User: The target is hemerythrin from Clostridiaceae.

Target sequence: MFKWKDEYSCNINEIDNQHKKLLEIGLKLSNIIKDKNDLDHYDEIIEVLRELKEYTIYHFKYEEDLMHRHGYKELNGHRLTHEIFVNKIIEIENKDIDENQQKVTIEILTFIADWIENHILKVDHMYKDFLNEKGVF

Starting binder sequence: QREQEIRDVIEDIQELGEILMMMMEENAEEIEEGGGEEELAFSPEEIMTVQRMFMNRMAELRRLLAQ

A model of the two together, with the target as the first chain:
């Protein structure tokens, strides 16, 4: 999971680059789950959560600013999906991660994987043609 | 390209299947220790999400192999 596919492209270079970065962060979680050697992954999980939260806030602001500047009519609905994502990450951060490393890692990974299928391919692609028609590439 | 797509889908199926097994094992442990449904590590909804992702990959694999 978390490999770039051409179908993910919004035909906007900076958006595609930011989506690739989100996939890279997700791949770190996949590698943590695959590591069978009984090592403690607490620091890795905390760092991935921090990186994920900070980067998604940056990425969502970039998308929302782009939609706002060009008058995308569904901006408010799109913002709501972004708020739901960030609130979920904060919820996971508030859990007892050290005592529940596998559970938390699976929860984050499955949430991100599902988000990629539903948000990038369905919700972000809704602005693709509109922004391309405004000359955004 | 098609061969790489088939390999990528197979890897996804394997990974999702392993995750689903881990989720079910965690829930089984909670039940065995006397926990109720409110103490389950993963909700039915979370499990159904992974099952759906798994089934979607199985359908994609069948489509790719039928070409």
């Amino acid at each position: 999971m978390f490999k770039w596919k051409d179908e993910y492209s919004c035909n906007i270079n900076e958006i595609d680059n930011q989506h690739k970065k989100l996939l890279e962060i997700g791949l770190k979680l996949s590698n943590i789950i695959k590591d069978k050697n009984d090592l403690d992954h607490y620091d890795e999980i905390i760092e991935v959560l921090r990186e994920l939260k900070e980067y998604t806030i940056y990425h969502f602001k970039y998308e929302e600013d782009l939609m706002h500047r060009h008058g995308y009519k569904e901006l408010n609905g799109h913002r709501l999906t972004h708020e739901i994502f960030v609130n979920k990450i904060i919820e996971i951060e508030n859990k007892d991660i050290d005592e529940n490393q596998q559970k938390v890692t699976i929860e984050i990974l499955t949430f991100i994987a599902d988000w990629i299928e539903n948000h990038i391919l369905k919700v972000d692609h809704m602005y693709k043609d509109f922004l391309n028609e405004k000359g955004v590439f | 390209q098609r061969e790489q797509e088939i390999r990528d889908v197979i890897e996804d199926i394997q990974e999702l299947g392993e995750i689903l097994m881990m989720m079910m094992e965690e829930n089984a442990e909670e039940i065995e220790e006397g926990g109720g449904e409110e103490e389950l590590a993963f909700s039915p909804e979370e499990i159904m999400t992974v099952q759906r992702m798994f089934m979607n990959r199985m359908a994609e694999l069948r489509r790719l192999l039928a070409q």

All structures and binding outcomes here are computed predictions, not measurements.

In the first trial, does E15->D/E18->H/A41->G/E46->D weaken the binder's hold?

Reply: No, the predicted hold is about the same, so the starting design remains the incumbent. Binder position 15 trades a hydrogen bond to target M1's backbone for a salt bridge with target K34, and position 46 no longer crowds the like-charged target E107. Meanwhile, binder E26 loses its hydrogen bond to target Q102. Gains and losses may cancel.

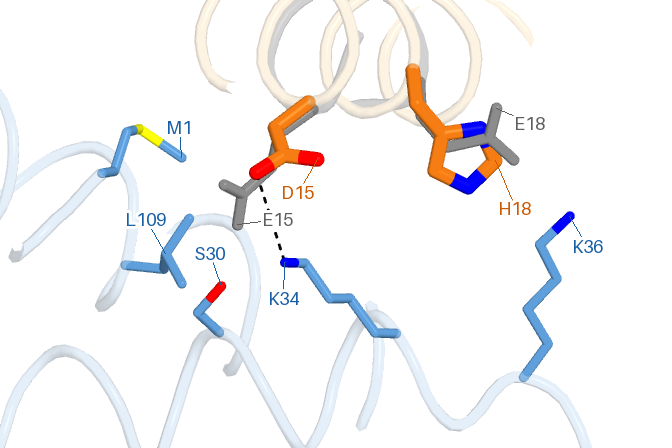
E15->D/E18->H near target M1, S30, K34 and K36, with old side chains gray, new ones orange and target residues blue. Here and below, any dashes link polar atoms that lie close in one sampled model; the description keeps to bonds found in a majority of the models.

User: True or false: M22->K/E26->P/M53->W/N56->E changes binding very little.

Reply: False; predicted binding deteriorates, and the variant has no reliable placement. Lysine puts charge where methionine met target I33 and I106, and proline may disrupt the first helix, but no swap can be singled out.

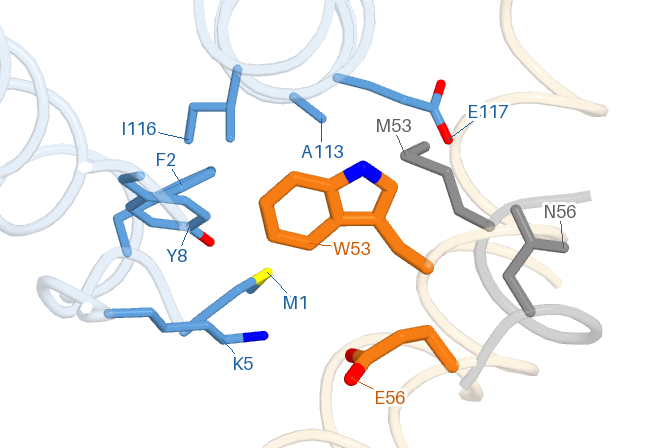
M53->W/N56->E near target K5, A113 and E117.

User: Is it correct that E26->L outperforms the incumbent?

Reply: Correct; it is predicted to bind better and becomes the incumbent. Leucine replaces the hydrogen bond to target Q102 with close contact against that residue, suggesting that nonpolar cover is worth more here.

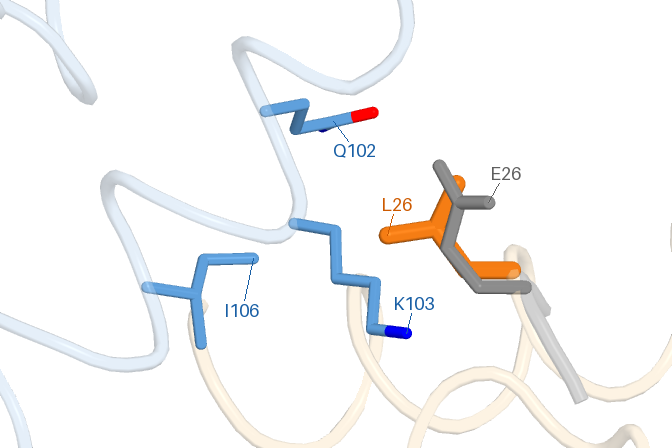
E26->L beside target Q102, K103 and I106.

User: Does I19->H/M22->Q/E46->Y/T49->H loosen the binder's grip?

Reply: Yes, the modelled grip is far weaker, with no dependable pose. Binder I19 and M22 lie by the greasy patch around target I106, so making both polar is a plausible cause, though the other swaps may contribute.

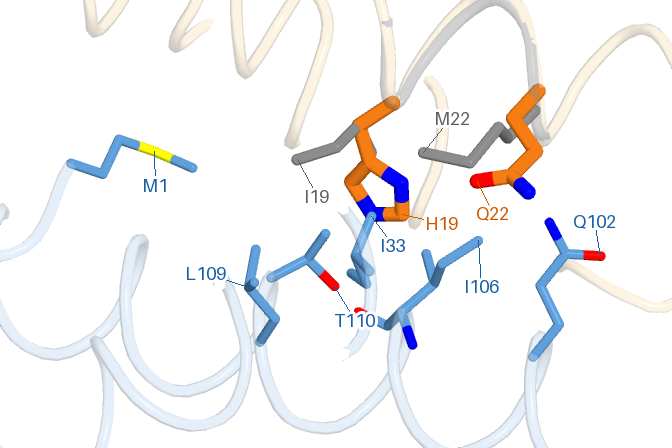
I19->H/M22->Q, overlaid on the incumbent's pose, near target I33, I106 and L109.

User: True or false: D8->S makes little difference to binding.

Reply: True, as predicted, and the incumbent stays. Serine gives up a salt bridge and only grazes target K3. Binder E11 also pairs with that lysine, which may soften the loss.

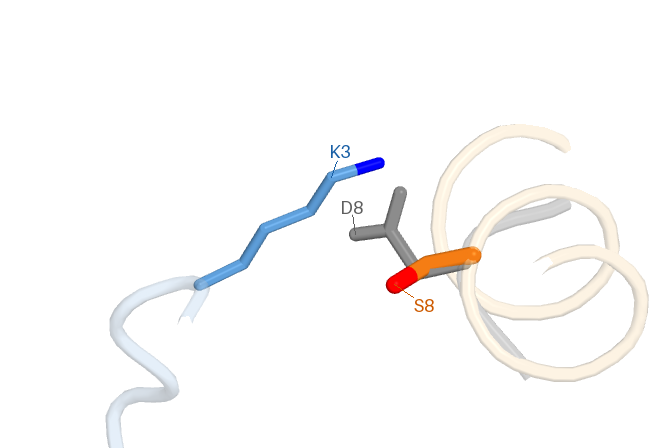
D8->S beside target K3.

User: Is it correct that E15->H/M23->L/N56->K/R57->E beats the incumbent?

Reply: Incorrect; it is predicted to do far worse, and its position is unresolved. In the incumbent, E15 hydrogen-bonds to target M1 and S30, M23 touches target I106, and N56 and R57 engage target E117. Reversing the charge at 57 could repel E117, but that swap isn't isolated.

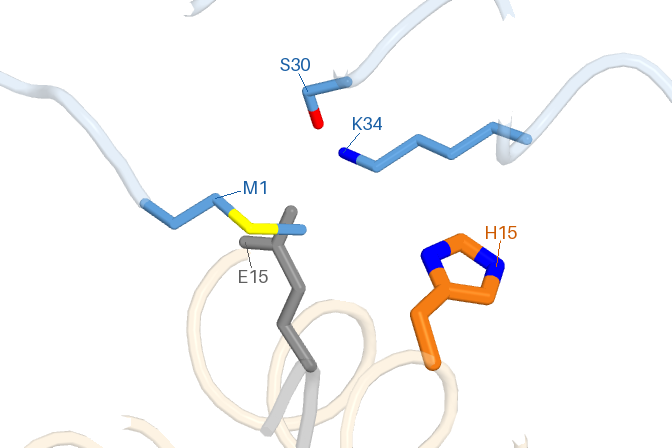
E15->H near target M1, S30 and K34.

User: Does F42->S reduce the hold on the target?

Reply: Yes, the computed hold drops sharply, and no trustworthy pose emerges. This binder loop residue rests its ring against target K103 and I106. Small, polar serine presumably cannot cover that surface.

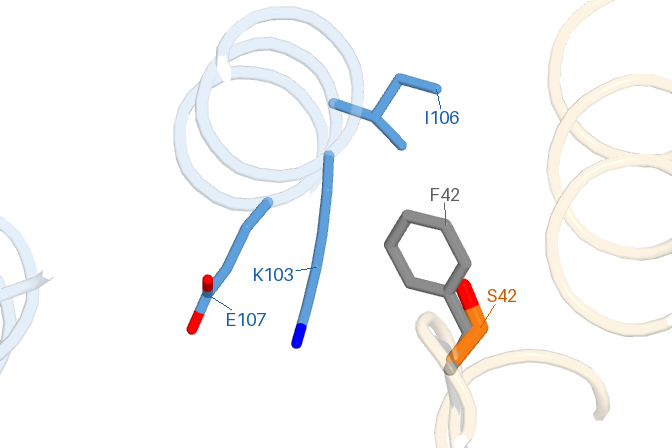
F42->S, overlaid on the incumbent's pose, near target K103, I106 and E107.

User: True or false: V50->T hardly alters binding.

Reply: False; predicted binding is far worse, with no settled placement. Valine, on the binder's second helix, sits against target T110. Threonine is similar in shape but replaces a methyl with a hydroxyl, which may be costly to bury.

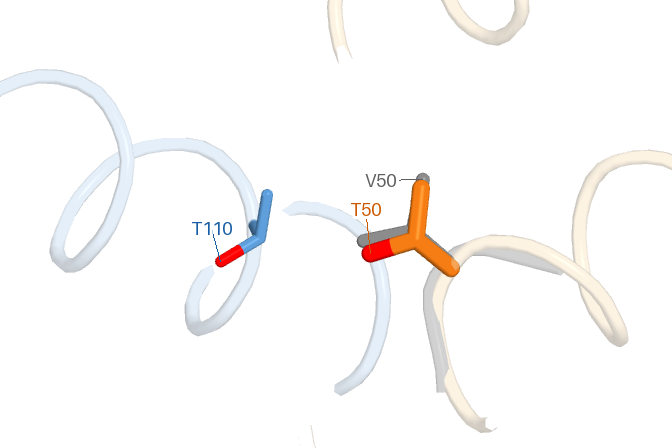
V50->T, overlaid on the incumbent's pose, beside target T110.

User: Is it correct that Q4->E/E15->L/M53->W outperforms the incumbent?

Reply: Correct; predicted binding improves, and all three swaps carry forward. Binder L15 gives up hydrogen bonds and nestles against target M1, S30 and I33. W53 keeps methionine's contacts with target A113 and D114, reaches T110 and hydrogen-bonds to E117. Binder E4 makes no lasting contact. Broader nonpolar cover probably helps, though the credit can't be divided. M53->W also appeared in trial 2, so that setback may have come from its companions.

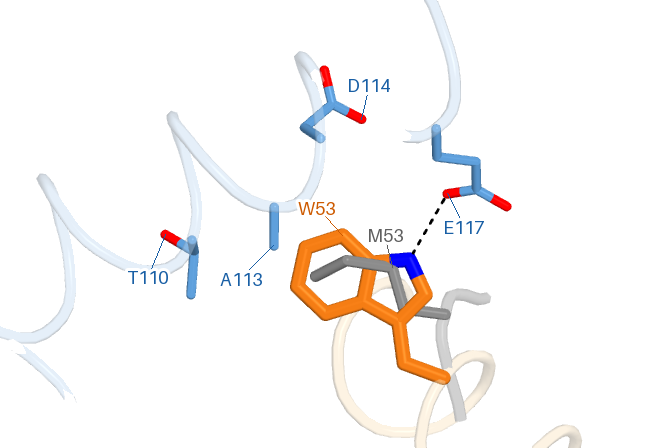
M53->W against target T110, A113, D114 and E117.

User: Does Q1->S/I19->V/E37->P/M48->A weaken the hold?

Reply: No, the predicted hold becomes firmer, making this the incumbent. Binder V19 keeps target I106 but loses I33 and L109, while binder L15 gains target K34 and binder E18 gains target I33. The other swapped positions have no persistent contact before or after, so the contacts don't clearly explain the improvement.

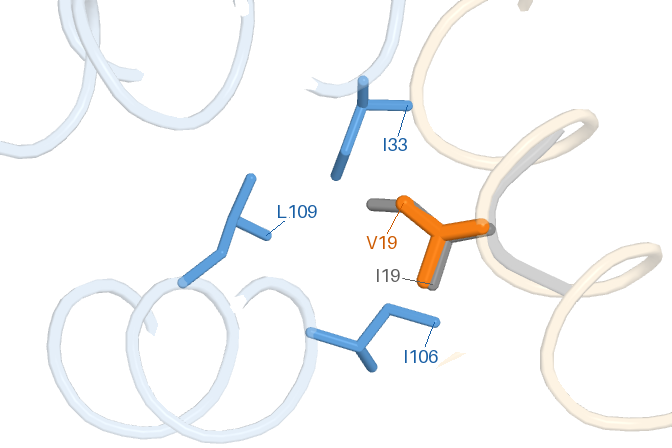
I19->V near target I33, I106 and L109.

User: True or false: M22->L leaves binding much as it is.

Reply: True in the prediction, so the incumbent stands. Leucine loses target Q102 but keeps I106, suggesting that the hydrophobic contact is the one that matters.

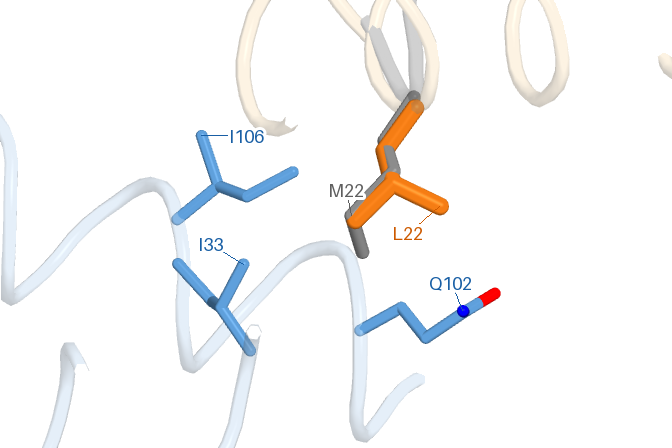
M22->L near target I33, Q102 and I106.

User: Is it correct that V9->T/E18->L/M22->L binds better than the incumbent?

Reply: Incorrect; predicted binding is on par, and nothing is kept. Binder L18 loses the salt bridge to target K36 and lies against I33 and K34, which binder L15 stops touching. One leucine seems to take over from another. L22 again keeps target I106, and position 9 stays off the interface.

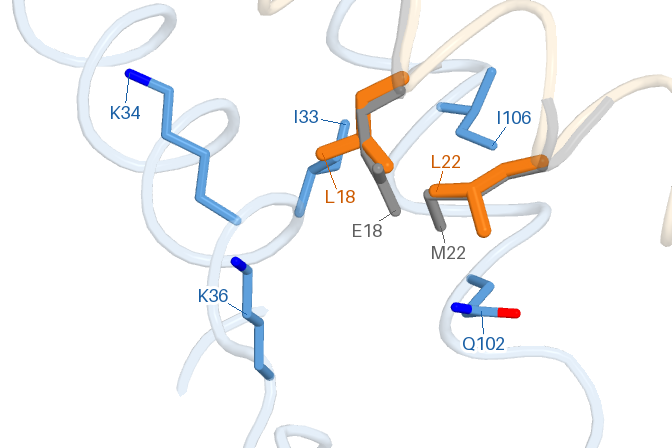
E18->L/M22->L near target I33, K34, K36 and I106.

User: Does M22->L/F54->H/E60->K reduce the binder's hold?

Reply: No, the modelled hold is essentially unchanged, as is the incumbent. Binder K60 approaches the like-charged target K5 while binder R57 moves away, perhaps exchanging one repulsion for another. L22 still meets target I106, though binder V19 no longer does, and position 54 has no regular partner.

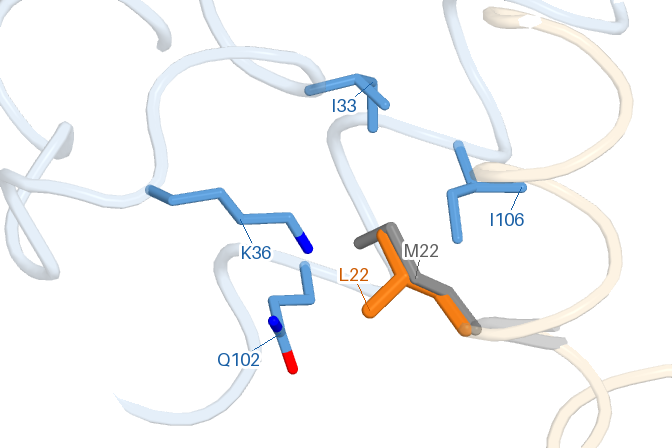
M22->L near target I33, Q102 and I106.

User: True or false: E18->T/V19->P/R57->K has little effect on binding.

Reply: False; predicted binding deteriorates greatly, and the pose is uncertain. Proline could break the first helix where it meets target I106, and threonine cannot replace the salt bridge to target K36. Position 57 stays positive. The proline is the likeliest cause, though it isn't tested alone.

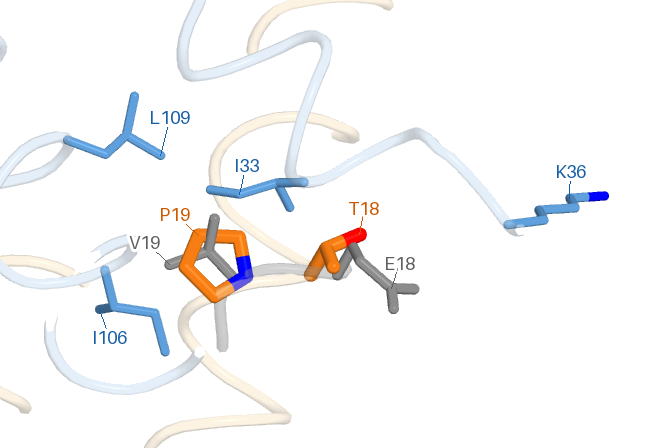
E18->T/V19->P near target I33, K36, I106 and L109.

User: Is it correct that D12->N outperforms the incumbent?

Reply: Incorrect; its predicted binding is far worse. Asparagine still touches target M1 and hydrogen-bonds to its backbone, and only binder D8's snug fit against target K3 is lost, so the contacts hardly explain the drop. Aspartate's charge may matter beside the target's positive amino terminus.

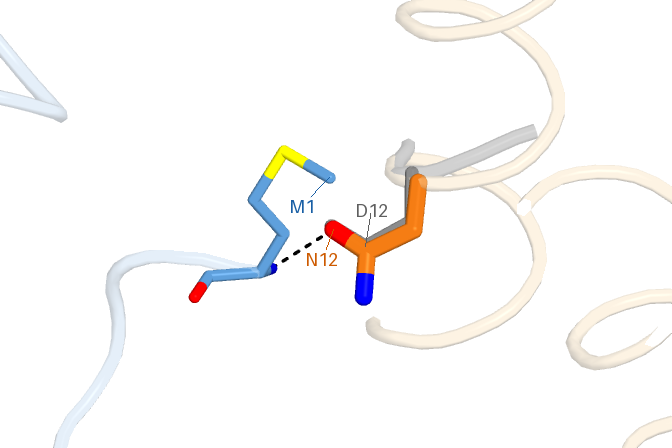
D12->N beside target M1.

User: Does E18->L alone weaken the grip?

Reply: No, the computed grip is about equal, and the incumbent remains. Leucine forfeits the salt bridge to target K36 but stays against I33, which binder V19 now also touches. That bridge appears replaceable.

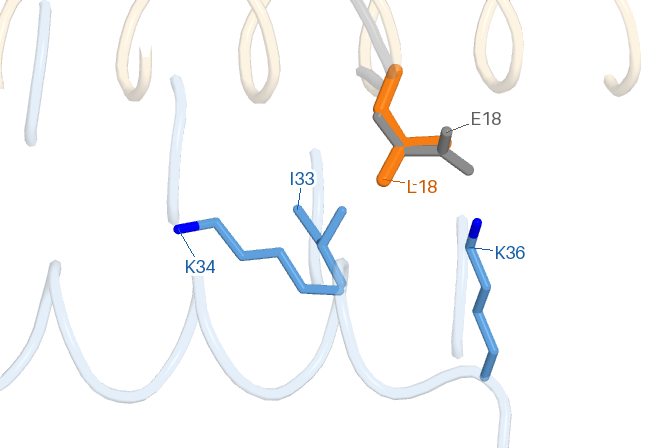
E18->L near target I33, K34 and K36.

User: True or false: D8->E/M23->D/R52->L changes binding very little.

Reply: False; predicted binding is far poorer, with no credible pose. Binder D23 puts charge where methionine met target I106, and L52 cannot form arginine's salt bridge to target E117. Either could be responsible. Position 8 is less suspect, since it stays acidic and tolerated serine earlier.

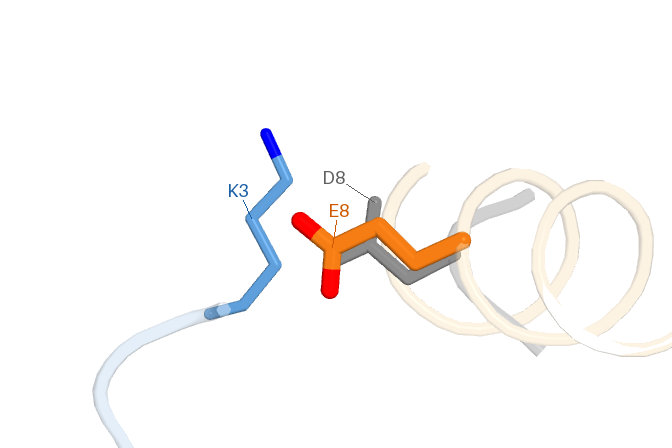
D8->E beside target K3.

User: Which design is best overall?

Reply: The one from trial 10, which has a confidently modelled interface and is predicted to bind far better than the start. It carries Q1->S/Q4->E/E15->L/I19->V/E26->L/E37->P/M48->A/M53->W.

Final sequence: SREEEIRDVIEDIQLLGEVLMMMMELNAEEIEEGGGPEELAFSPEEIATVQRWFMNRMAELRRLLAQ

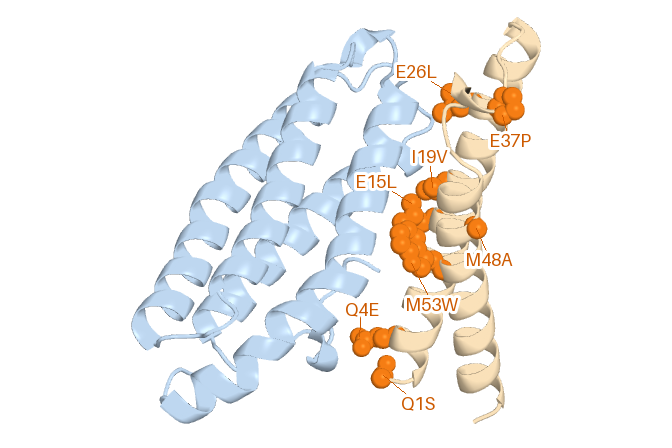
The final complex, with the target pale blue, the binder pale orange and side chains that differ from the start as orange spheres.

User: What does this target want from a binder?

Reply: The predictions favor nonpolar cover around target Q102, K103 and I106, supplied by binder V19, M22, M23, L26 and F42, with leucine acceptable at 22. The best design also sets L15 against target M1 and I33, and W53 across target T110, A113 and D114, though neither is tested alone. Valine is strongly preferred to threonine at binder position 50.

Among charged residues, the predictions favor aspartate at binder position 12, beside target M1. Binder R52 offers a plausible partner for target E117, while the salt bridges from binder positions 8 and 18 each look dispensable.

Avoid neutralizing position 12 or putting serine at 42 or threonine at 50. Prolines in the first helix and polar or charged side chains at 19, 22 and 23 also look unfavorable, although that evidence comes only from combined swaps.